# Editing a helical minibinder against an Enterobacterales phage protein

A single tryptophan stands out in the largely helical binding site of this Enterobacterales phage protein. The binder is a 79-residue miniprotein that meets it mainly with its second and third helices.

Target sequence: MSDIYNHLVRNNFSTMSTEEIKDLRKHSDGAHSAVMAAMSAMGELAFWSADNENYADCQARDDLRRIGEALMYLPRIAEALNDTAQHADFEIHHRERFPKW

Starting binder: GEILEEIIEKVEEALKDLAPFLPYPDLKEFSEALSEFVEEMLKRMESYPEADKERMLKPLKKLADALKVLAESAIELIQ

In silico complex, binder last:
């Protein structure tokens, strides 16, 4: 069974116009940045929660499980989105060097 | 308040936009874990001193905004 990377990554653009590929690059790059920002935000929330004297041990245990489950997948999602943006970027540059007449 | 309601709305919308990917168990578990994390954090914050709320509202908004962008972009990337 393939993981989430294989369901998100794109490396075949044969049915897409150059403008469609540019849109894909833009959205892949934006989504990759969003995943990185989400991981940073989760770290900030975990840090300030642990610094809070009213944060109960059972709440900390539950939040660790939730954060852990998200971190099982988020880096793989980010990897797929970044790879897609790189593949799209390469294809765009190839098409722009060798345009159809 | 208004900010908390906006965060809840963004998370709910992101989960709806991710629904077409939910045949993949990994994605379902990821979105459920993040939803639970945000929801439980928001419940706890209702009783926090104001200074503690202020420190956490900014990264919470950052997370909600990021999840919305992810849902909108990833769904458009997957046909």
């Amino acid at each position: 069974m393939s993981d989430i990377y294989n369901h998100l990554v794109r490396n075949n653009f044969s049915t897409m116009s150059t403008e469609e590929i540019k849109d894909l690059r833009k959205h892949s790059d934006g989504a990759h940045s969003a995943v990185m920002a989400a991981m940073s935000a989760m770290g900030e929330l975990a840090f300030w929660s642990a610094d809070n004297e009213n944060y109960a041990d059972c709440q900390a245990r539950d939040d660790l499980r939730r954060i852990g489950e998200a971190l099982m997948y988020l880096p793989r999602i980010a990897e797929a989105l970044n790879d897609t943006a790189q593949h799209a970027d390469f294809e765009i540059h190839h098409r722009e060097r060798f345009p159809k007449w | 308040g208004e900010i908390l309601e906006e965060i809840i709305e963004k998370v709910e919308e992101a989960l709806k936009d991710l629904a077409p990917f939910l045949p993949y168990p990994d994605l379902k578990e990821f979105s459920e874990a993040l939803s639970e994390f945000v929801e439980e954090m928001l419940k706890r914050m209702e009783s926090y001193p104001e200074a503690d709320k202020e420190r956490m509202l900014k990264p919470l908004k950052k997370l909600a905004d990021a999840l919305k962008v992810l849902a909108e972009s990833a769904i458009e990337l997957i046909q």

All structures and binding effects here come from computer prediction, not measurement. Each round edits the parent sequence, meaning the best binder so far, and is compared with it.

## Round 1: Val69→Lys

Val69, on the binder's third helix, rests against target Ala34. With lysine there, predicted affinity is about the same, so the parent stays. The longer chain keeps Ala34 and reaches target Gly30, to no apparent benefit.

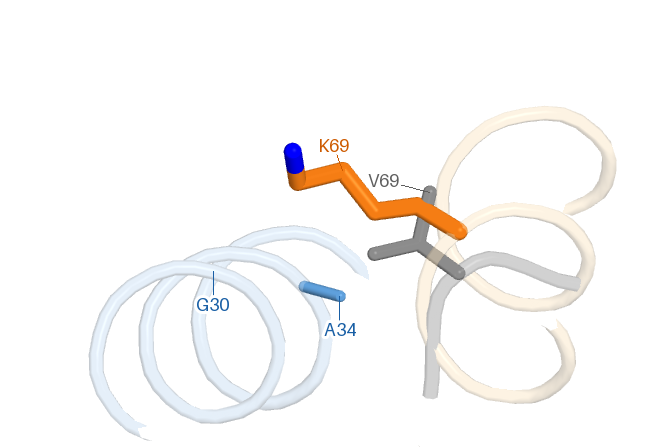
Val69→Lys beside target Gly30 and Ala34, with the old side chain gray, the new one orange and target residues blue. Dashes in these pictures mark polar contacts in a single prediction; a bond that most other predictions lack is treated as absent in the text.

## Round 2: Glu29→Gln and Tyr48→Glu

Binder Glu29, on the second helix, hydrogen-bonds to target Tyr73 but lies near the like-charged target Glu69. Binder Tyr48, in a loop, touches target Asn52. Predicted affinity is far lower, and the pair is dropped. The model cannot place this variant reliably, so contacts cannot show which edit is responsible.

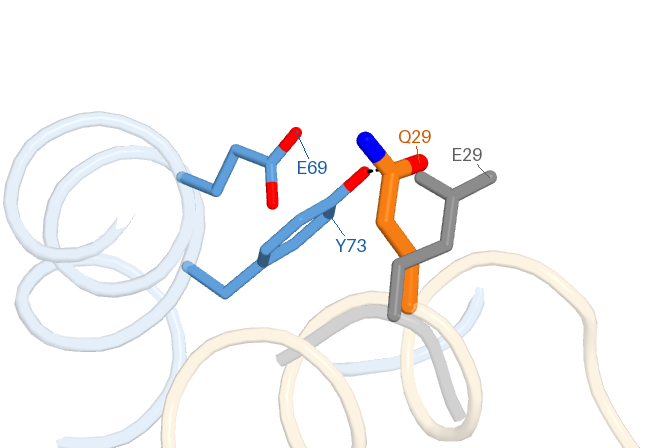
Glu29→Gln with target Glu69 and Tyr73.

## Round 3: Met56→Ile and Leu77→Ile

On the binder's third helix, Met56 touches target Leu45, while Leu77 meets target Leu24, His27 and Ser28. The edits give lower predicted affinity and are discarded. Ile56 trades Leu45 for target Trp48; Ile77 keeps its neighbors and adds a backbone hydrogen bond to target Arg10. Losing Leu45 may matter, as may isoleucine's poorer fit in helices.

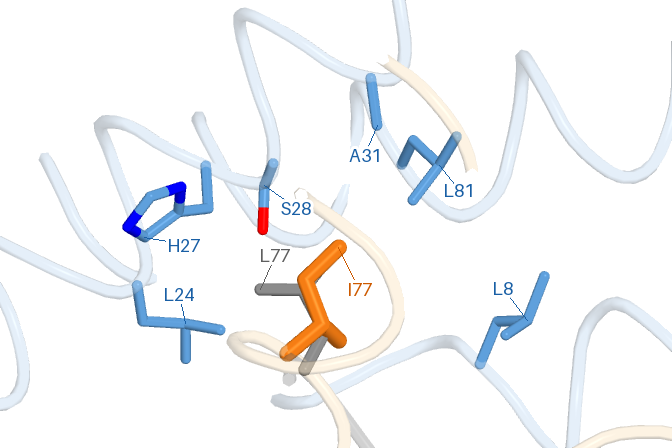
Leu77→Ile among target Leu8, Leu24, His27, Ser28, Ala31 and Leu81.

## Round 4: Phe30→Leu and Pro59→Gly

Binder Phe30, on the second helix, lies against target Ala70, Tyr73 and Leu74. Pro59, on the third, covers target Glu44 and Leu45. Predicted affinity is lower, leaving the parent in place. Leu30 loses Tyr73, Gly59 only grazes the target, and binder Lys62 loses its hydrogen bond to target Ser40. Thinner packing at either position could be the cause.

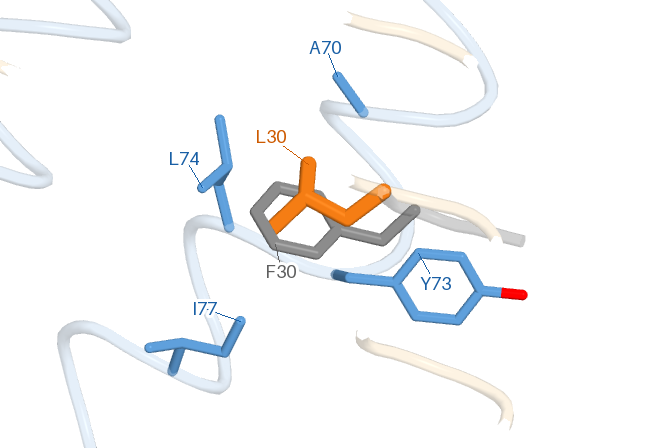
Phe30→Leu with target Ala70, Tyr73, Leu74 and Ile77.

## Round 5: Asp26→Tyr

Asp26, early in the binder's second helix, touches target Tyr73. Tyrosine leaves predicted affinity essentially unchanged and is not kept. It retains Tyr73 and hydrogen-bonds to the backbone of target Ser2, but a bond to a probably mobile chain end may be worth little.

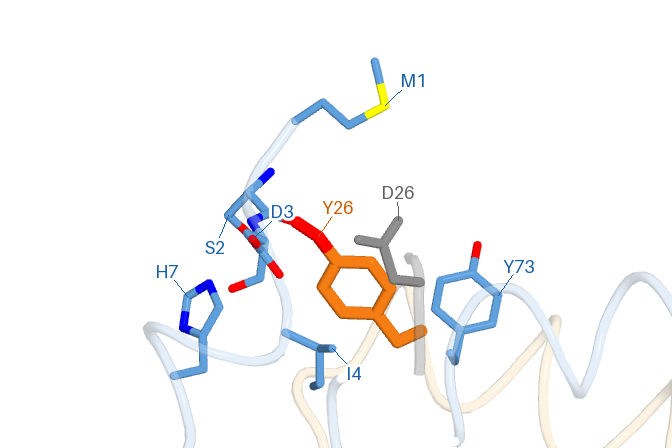
Asp26→Tyr near target Met1, Ser2, Asp3, Ile4, His7 and Tyr73.

## Round 6: Pro59→Ala

This time binder Pro59, over target Glu44 and Leu45, changes alone. Predicted affinity is far lower, so proline stays. No dependable binding arrangement emerges. Lost packing may contribute, but size cannot be the whole explanation, since the variant with the smaller glycine still docked.

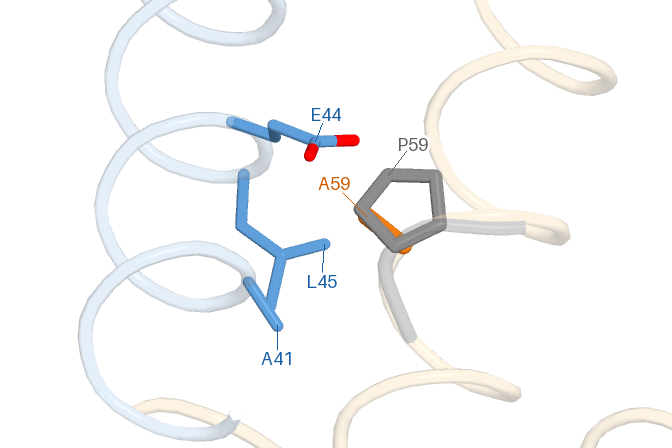
Pro59→Ala with target Ala41, Glu44 and Leu45.

## Round 7: Ser73→Glu

Ser73, late in the binder's third helix, sits against target His27 and Ala31. Glutamate brings higher predicted affinity, and this variant becomes the parent. Glu73 keeps those neighbors, reaches target Gly30 and hydrogen-bonds to His27. Its length and polar tip probably suit the histidine, outweighing lost contacts with target Ala34 and Leu24 elsewhere on the helix.

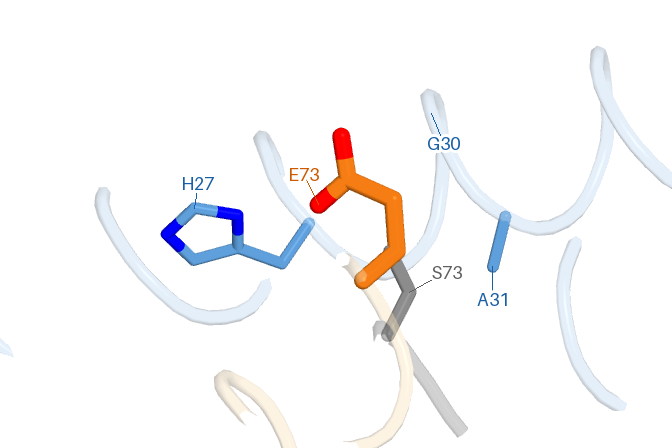
Ser73→Glu with target His27, Gly30 and Ala31.

## Round 8: Leu27→Phe and Arg44→Leu

Both positions are on the binder's second helix. Leu27 touches target Ile4. Arg44 meets target Tyr55 and Gln59 and forms a salt bridge with target Asp63, but lies near the like-charged target Arg66. Predicted affinity is far higher, and both edits enter the parent.

Leu44 nestles against target Ser49, Asn52 and Tyr55, and binder Glu40 gains a hydrogen bond to Gln59. Phe27 has no stable target contact, while binder Leu22 takes over Ile4. A compact, uncharged residue 44 may fit better and relieve repulsion, though neither edit is tested alone.

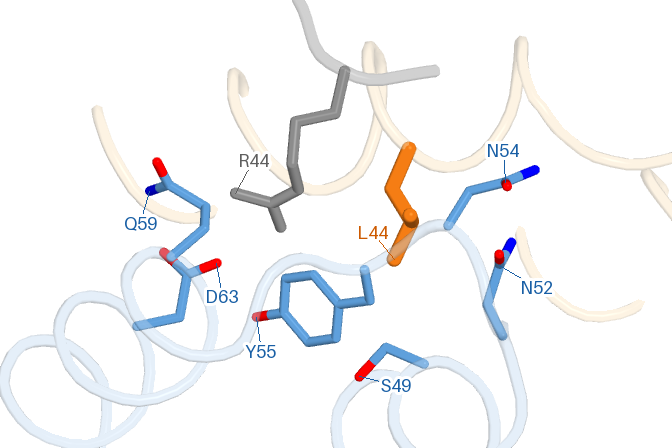
Arg44→Leu among target Ser49, Asn52, Asn54, Tyr55, Gln59 and Asp63.

## Round 9: Asp26→Ala and Met41→Ile

Binder Asp26 now hydrogen-bonds to target Tyr73, and Met41, further along the same helix, touches target Leu45, Ser49 and Tyr55. The pair is rejected, with far lower predicted affinity. Ala26 touches target Ile4 and Tyr73 without the hydrogen bond, and Ile41 merely brushes target Ser49 and Asp63. Branched isoleucine may lack methionine's flexible reach, although the two effects are entangled.

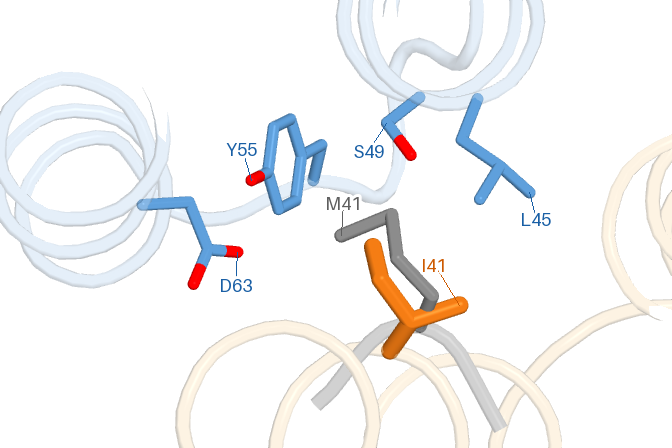
Met41→Ile with target Leu45, Ser49, Tyr55 and Asp63.

## Round 10: Glu29→Asp

Binder Glu29 still lies near target Glu69. Shortening it makes no real difference to predicted affinity, and the parent stands. Aspartate holds the same charge near the same neighbor, so any repulsion presumably persists.

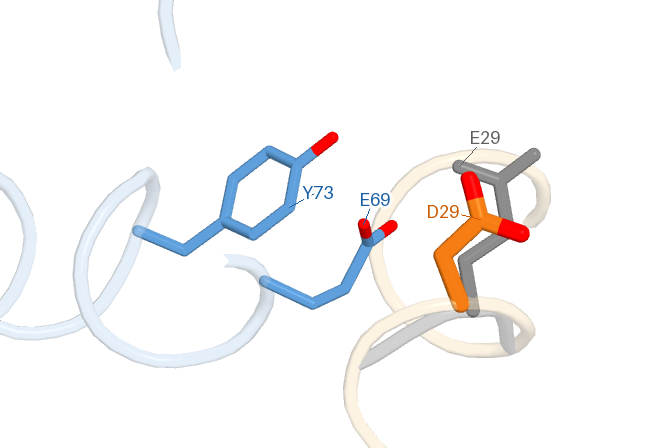
Glu29→Asp with target Glu69 and Tyr73.

## Round 11: Asp52→Lys

Asp52, on the binder's third helix, originally hydrogen-bonded to target Asn52 but has no lasting target contact in this parent. Predicted affinity holds level, and the edit is set aside. Lysine finds no partner either, which probably explains why reversing the charge is tolerated.

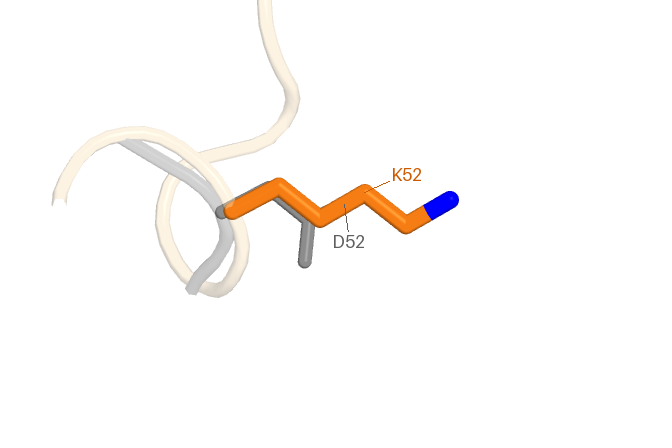
Asp52→Lys, with no target residue close enough to draw.

## Round 12: Leu44→His

Binder Leu44 rests against target Ser49, Asn52 and Tyr55. With histidine, predicted affinity is far lower, so leucine remains. His44 leaves those partners and hydrogen-bonds to target Gln59, which binder Glu40 loses. The rigid ring seems to fit poorly, and its new bond only replaces an existing one.

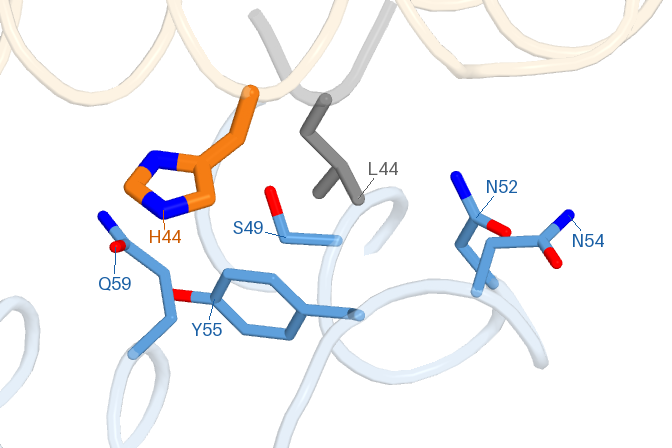
Leu44→His among target Ser49, Asn52, Asn54, Tyr55 and Gln59.

## Round 13: Ser47→Pro

Ser47, at the end of the binder's second helix, hydrogen-bonds to target Asn52 and touches target Asn54. Far lower predicted affinity rules out this edit. The model finds no trustworthy placement for the variant. Proline lacks both a hydroxyl and a backbone amide hydrogen, and may distort the helix end.

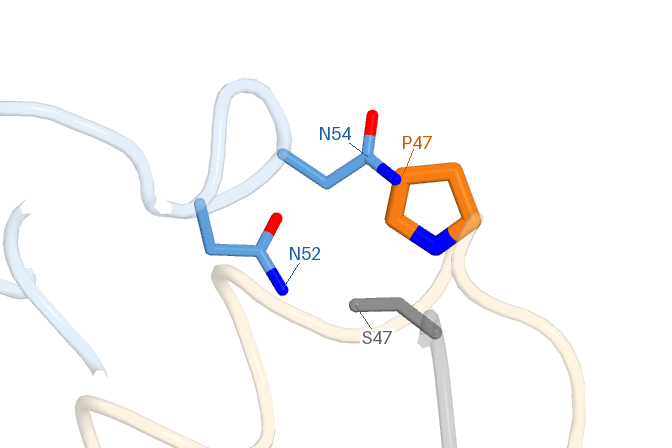
Ser47→Pro with target Asn52 and Asn54, the variant laid onto the earlier design's pose.

## Round 14: Tyr24→Phe and Leu44→Asn

Tyr24, in a binder loop, makes no consistent target contact in this parent; binder Leu44 meets target Ser49, Asn52 and Tyr55. Predicted affinity is comparable, and neither edit is adopted. Phe24 reaches target Ile4 and Tyr73, while Asn44 keeps only Tyr55 and binder Ser47 loses its contacts. Gains may offset losses, or asparagine's leucine-like size may suffice.

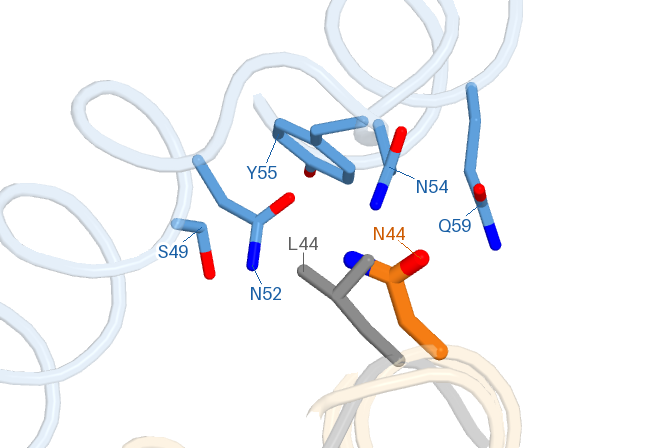
Leu44→Asn among target Ser49, Asn52, Asn54, Tyr55 and Gln59.

## Round 15: Leu34→His and Glu73→Leu

Leu34, midway along the binder's second helix, touches target Met42, and binder Glu73 hydrogen-bonds to target His27. Predicted affinity is far lower, so the parent is retained. The variant has no convincing docked position. Either a polar ring against methionine or the loss of the His27 bond could be to blame.

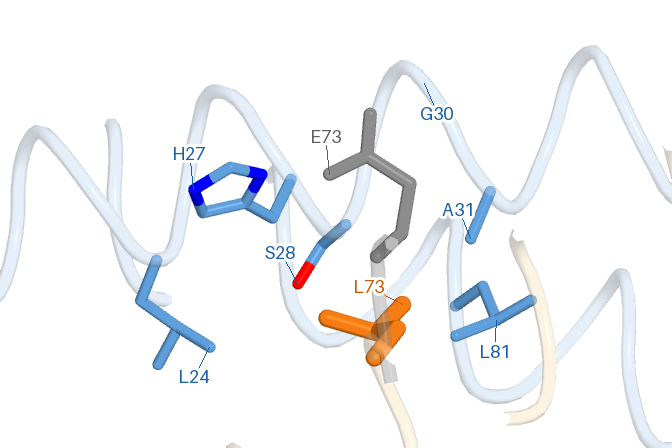
Glu73→Leu among target Leu24, His27, Ser28, Gly30, Ala31 and Leu81.

## Round 16: Asp26→Ala and Leu60→Phe

Binder Asp26 bonds to target Tyr73, and Leu60, on the third helix, touches target Leu45. Together the edits give far lower predicted affinity and go no further. The binder docks differently, with Ala26 against target Glu44 and Leu45 and Phe60 lacking a steady partner. The larger ring may not fit the original arrangement, though Ala26 could contribute.

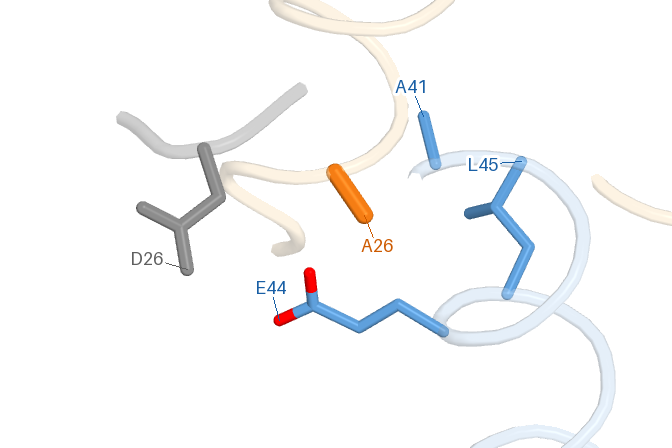
Asp26→Ala with target Ala41, Glu44 and Leu45, the old binder laid onto the new pose.

## Round 17: Asp26→Gly and Pro59→Ile

Binder Asp26 bonds to target Tyr73, while binder Pro59 covers target Glu44 and Leu45. Predicted affinity barely moves, and the parent stays. Gly26 hardly reaches Tyr73, and binder Lys62 loses its bond to target Ser40, but Ile59 keeps proline's partners and adds target Ala41. Isoleucine may stand in for proline's packing, and the Asp26 bond appears dispensable in this combination.

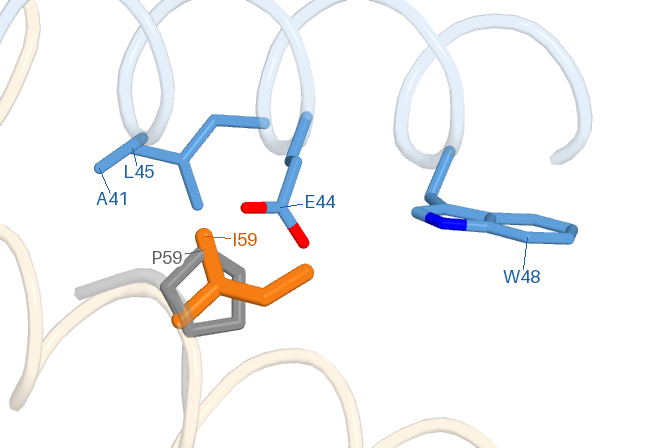
Pro59→Ile with target Ala41, Glu44, Leu45 and Trp48.

## What this target wants from a binder

The best design is the round 8 variant, carrying Leu27→Phe, Arg44→Leu and Ser73→Glu. Its predicted affinity is far higher than the starting binder's, and its interface is modelled with confidence.

Final binder: GEILEEIIEKVEEALKDLAPFLPYPDFKEFSEALSEFVEEMLKLMESYPEADKERMLKPLKKLADALKVLAEEAIELIQ

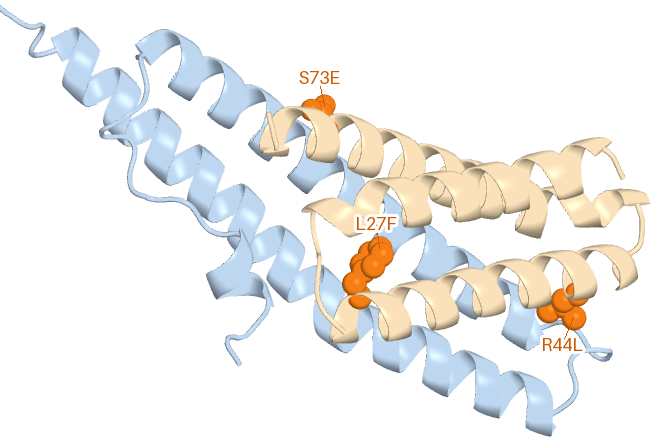
The final complex, with the target pale blue, the binder pale orange and side chains that differ from the start as orange spheres.

The predictions favor a hydrophobic center. Binder Phe30 lies against target Tyr73 and Leu74, binder Leu34 and Leu63 meet target Met42, and binder Phe37, Met41, Met56, Pro59 and Leu60 surround target Leu45. Much of this evidence comes from paired edits, and Phe37 and Leu63 are never changed.

Toward the ends of the interface, the predictions favor glutamate at binder position 73, bonding to target His27, and a compact, neutral residue such as leucine at 44, beside target Tyr55. Binder position 59 seems to need nonpolar bulk, from proline or perhaps isoleucine. Positions 26, 29, 52 and 69 each tolerate a substitution without predicted gain.

The clearest things to avoid, by these predictions, are histidine at binder position 44, proline at 47 and alanine at 59. Paired edits also advise caution with shrinking Phe30, branching Met41 or Met56, making Leu34 polar, enlarging Leu60 or putting a charge in place of Tyr48.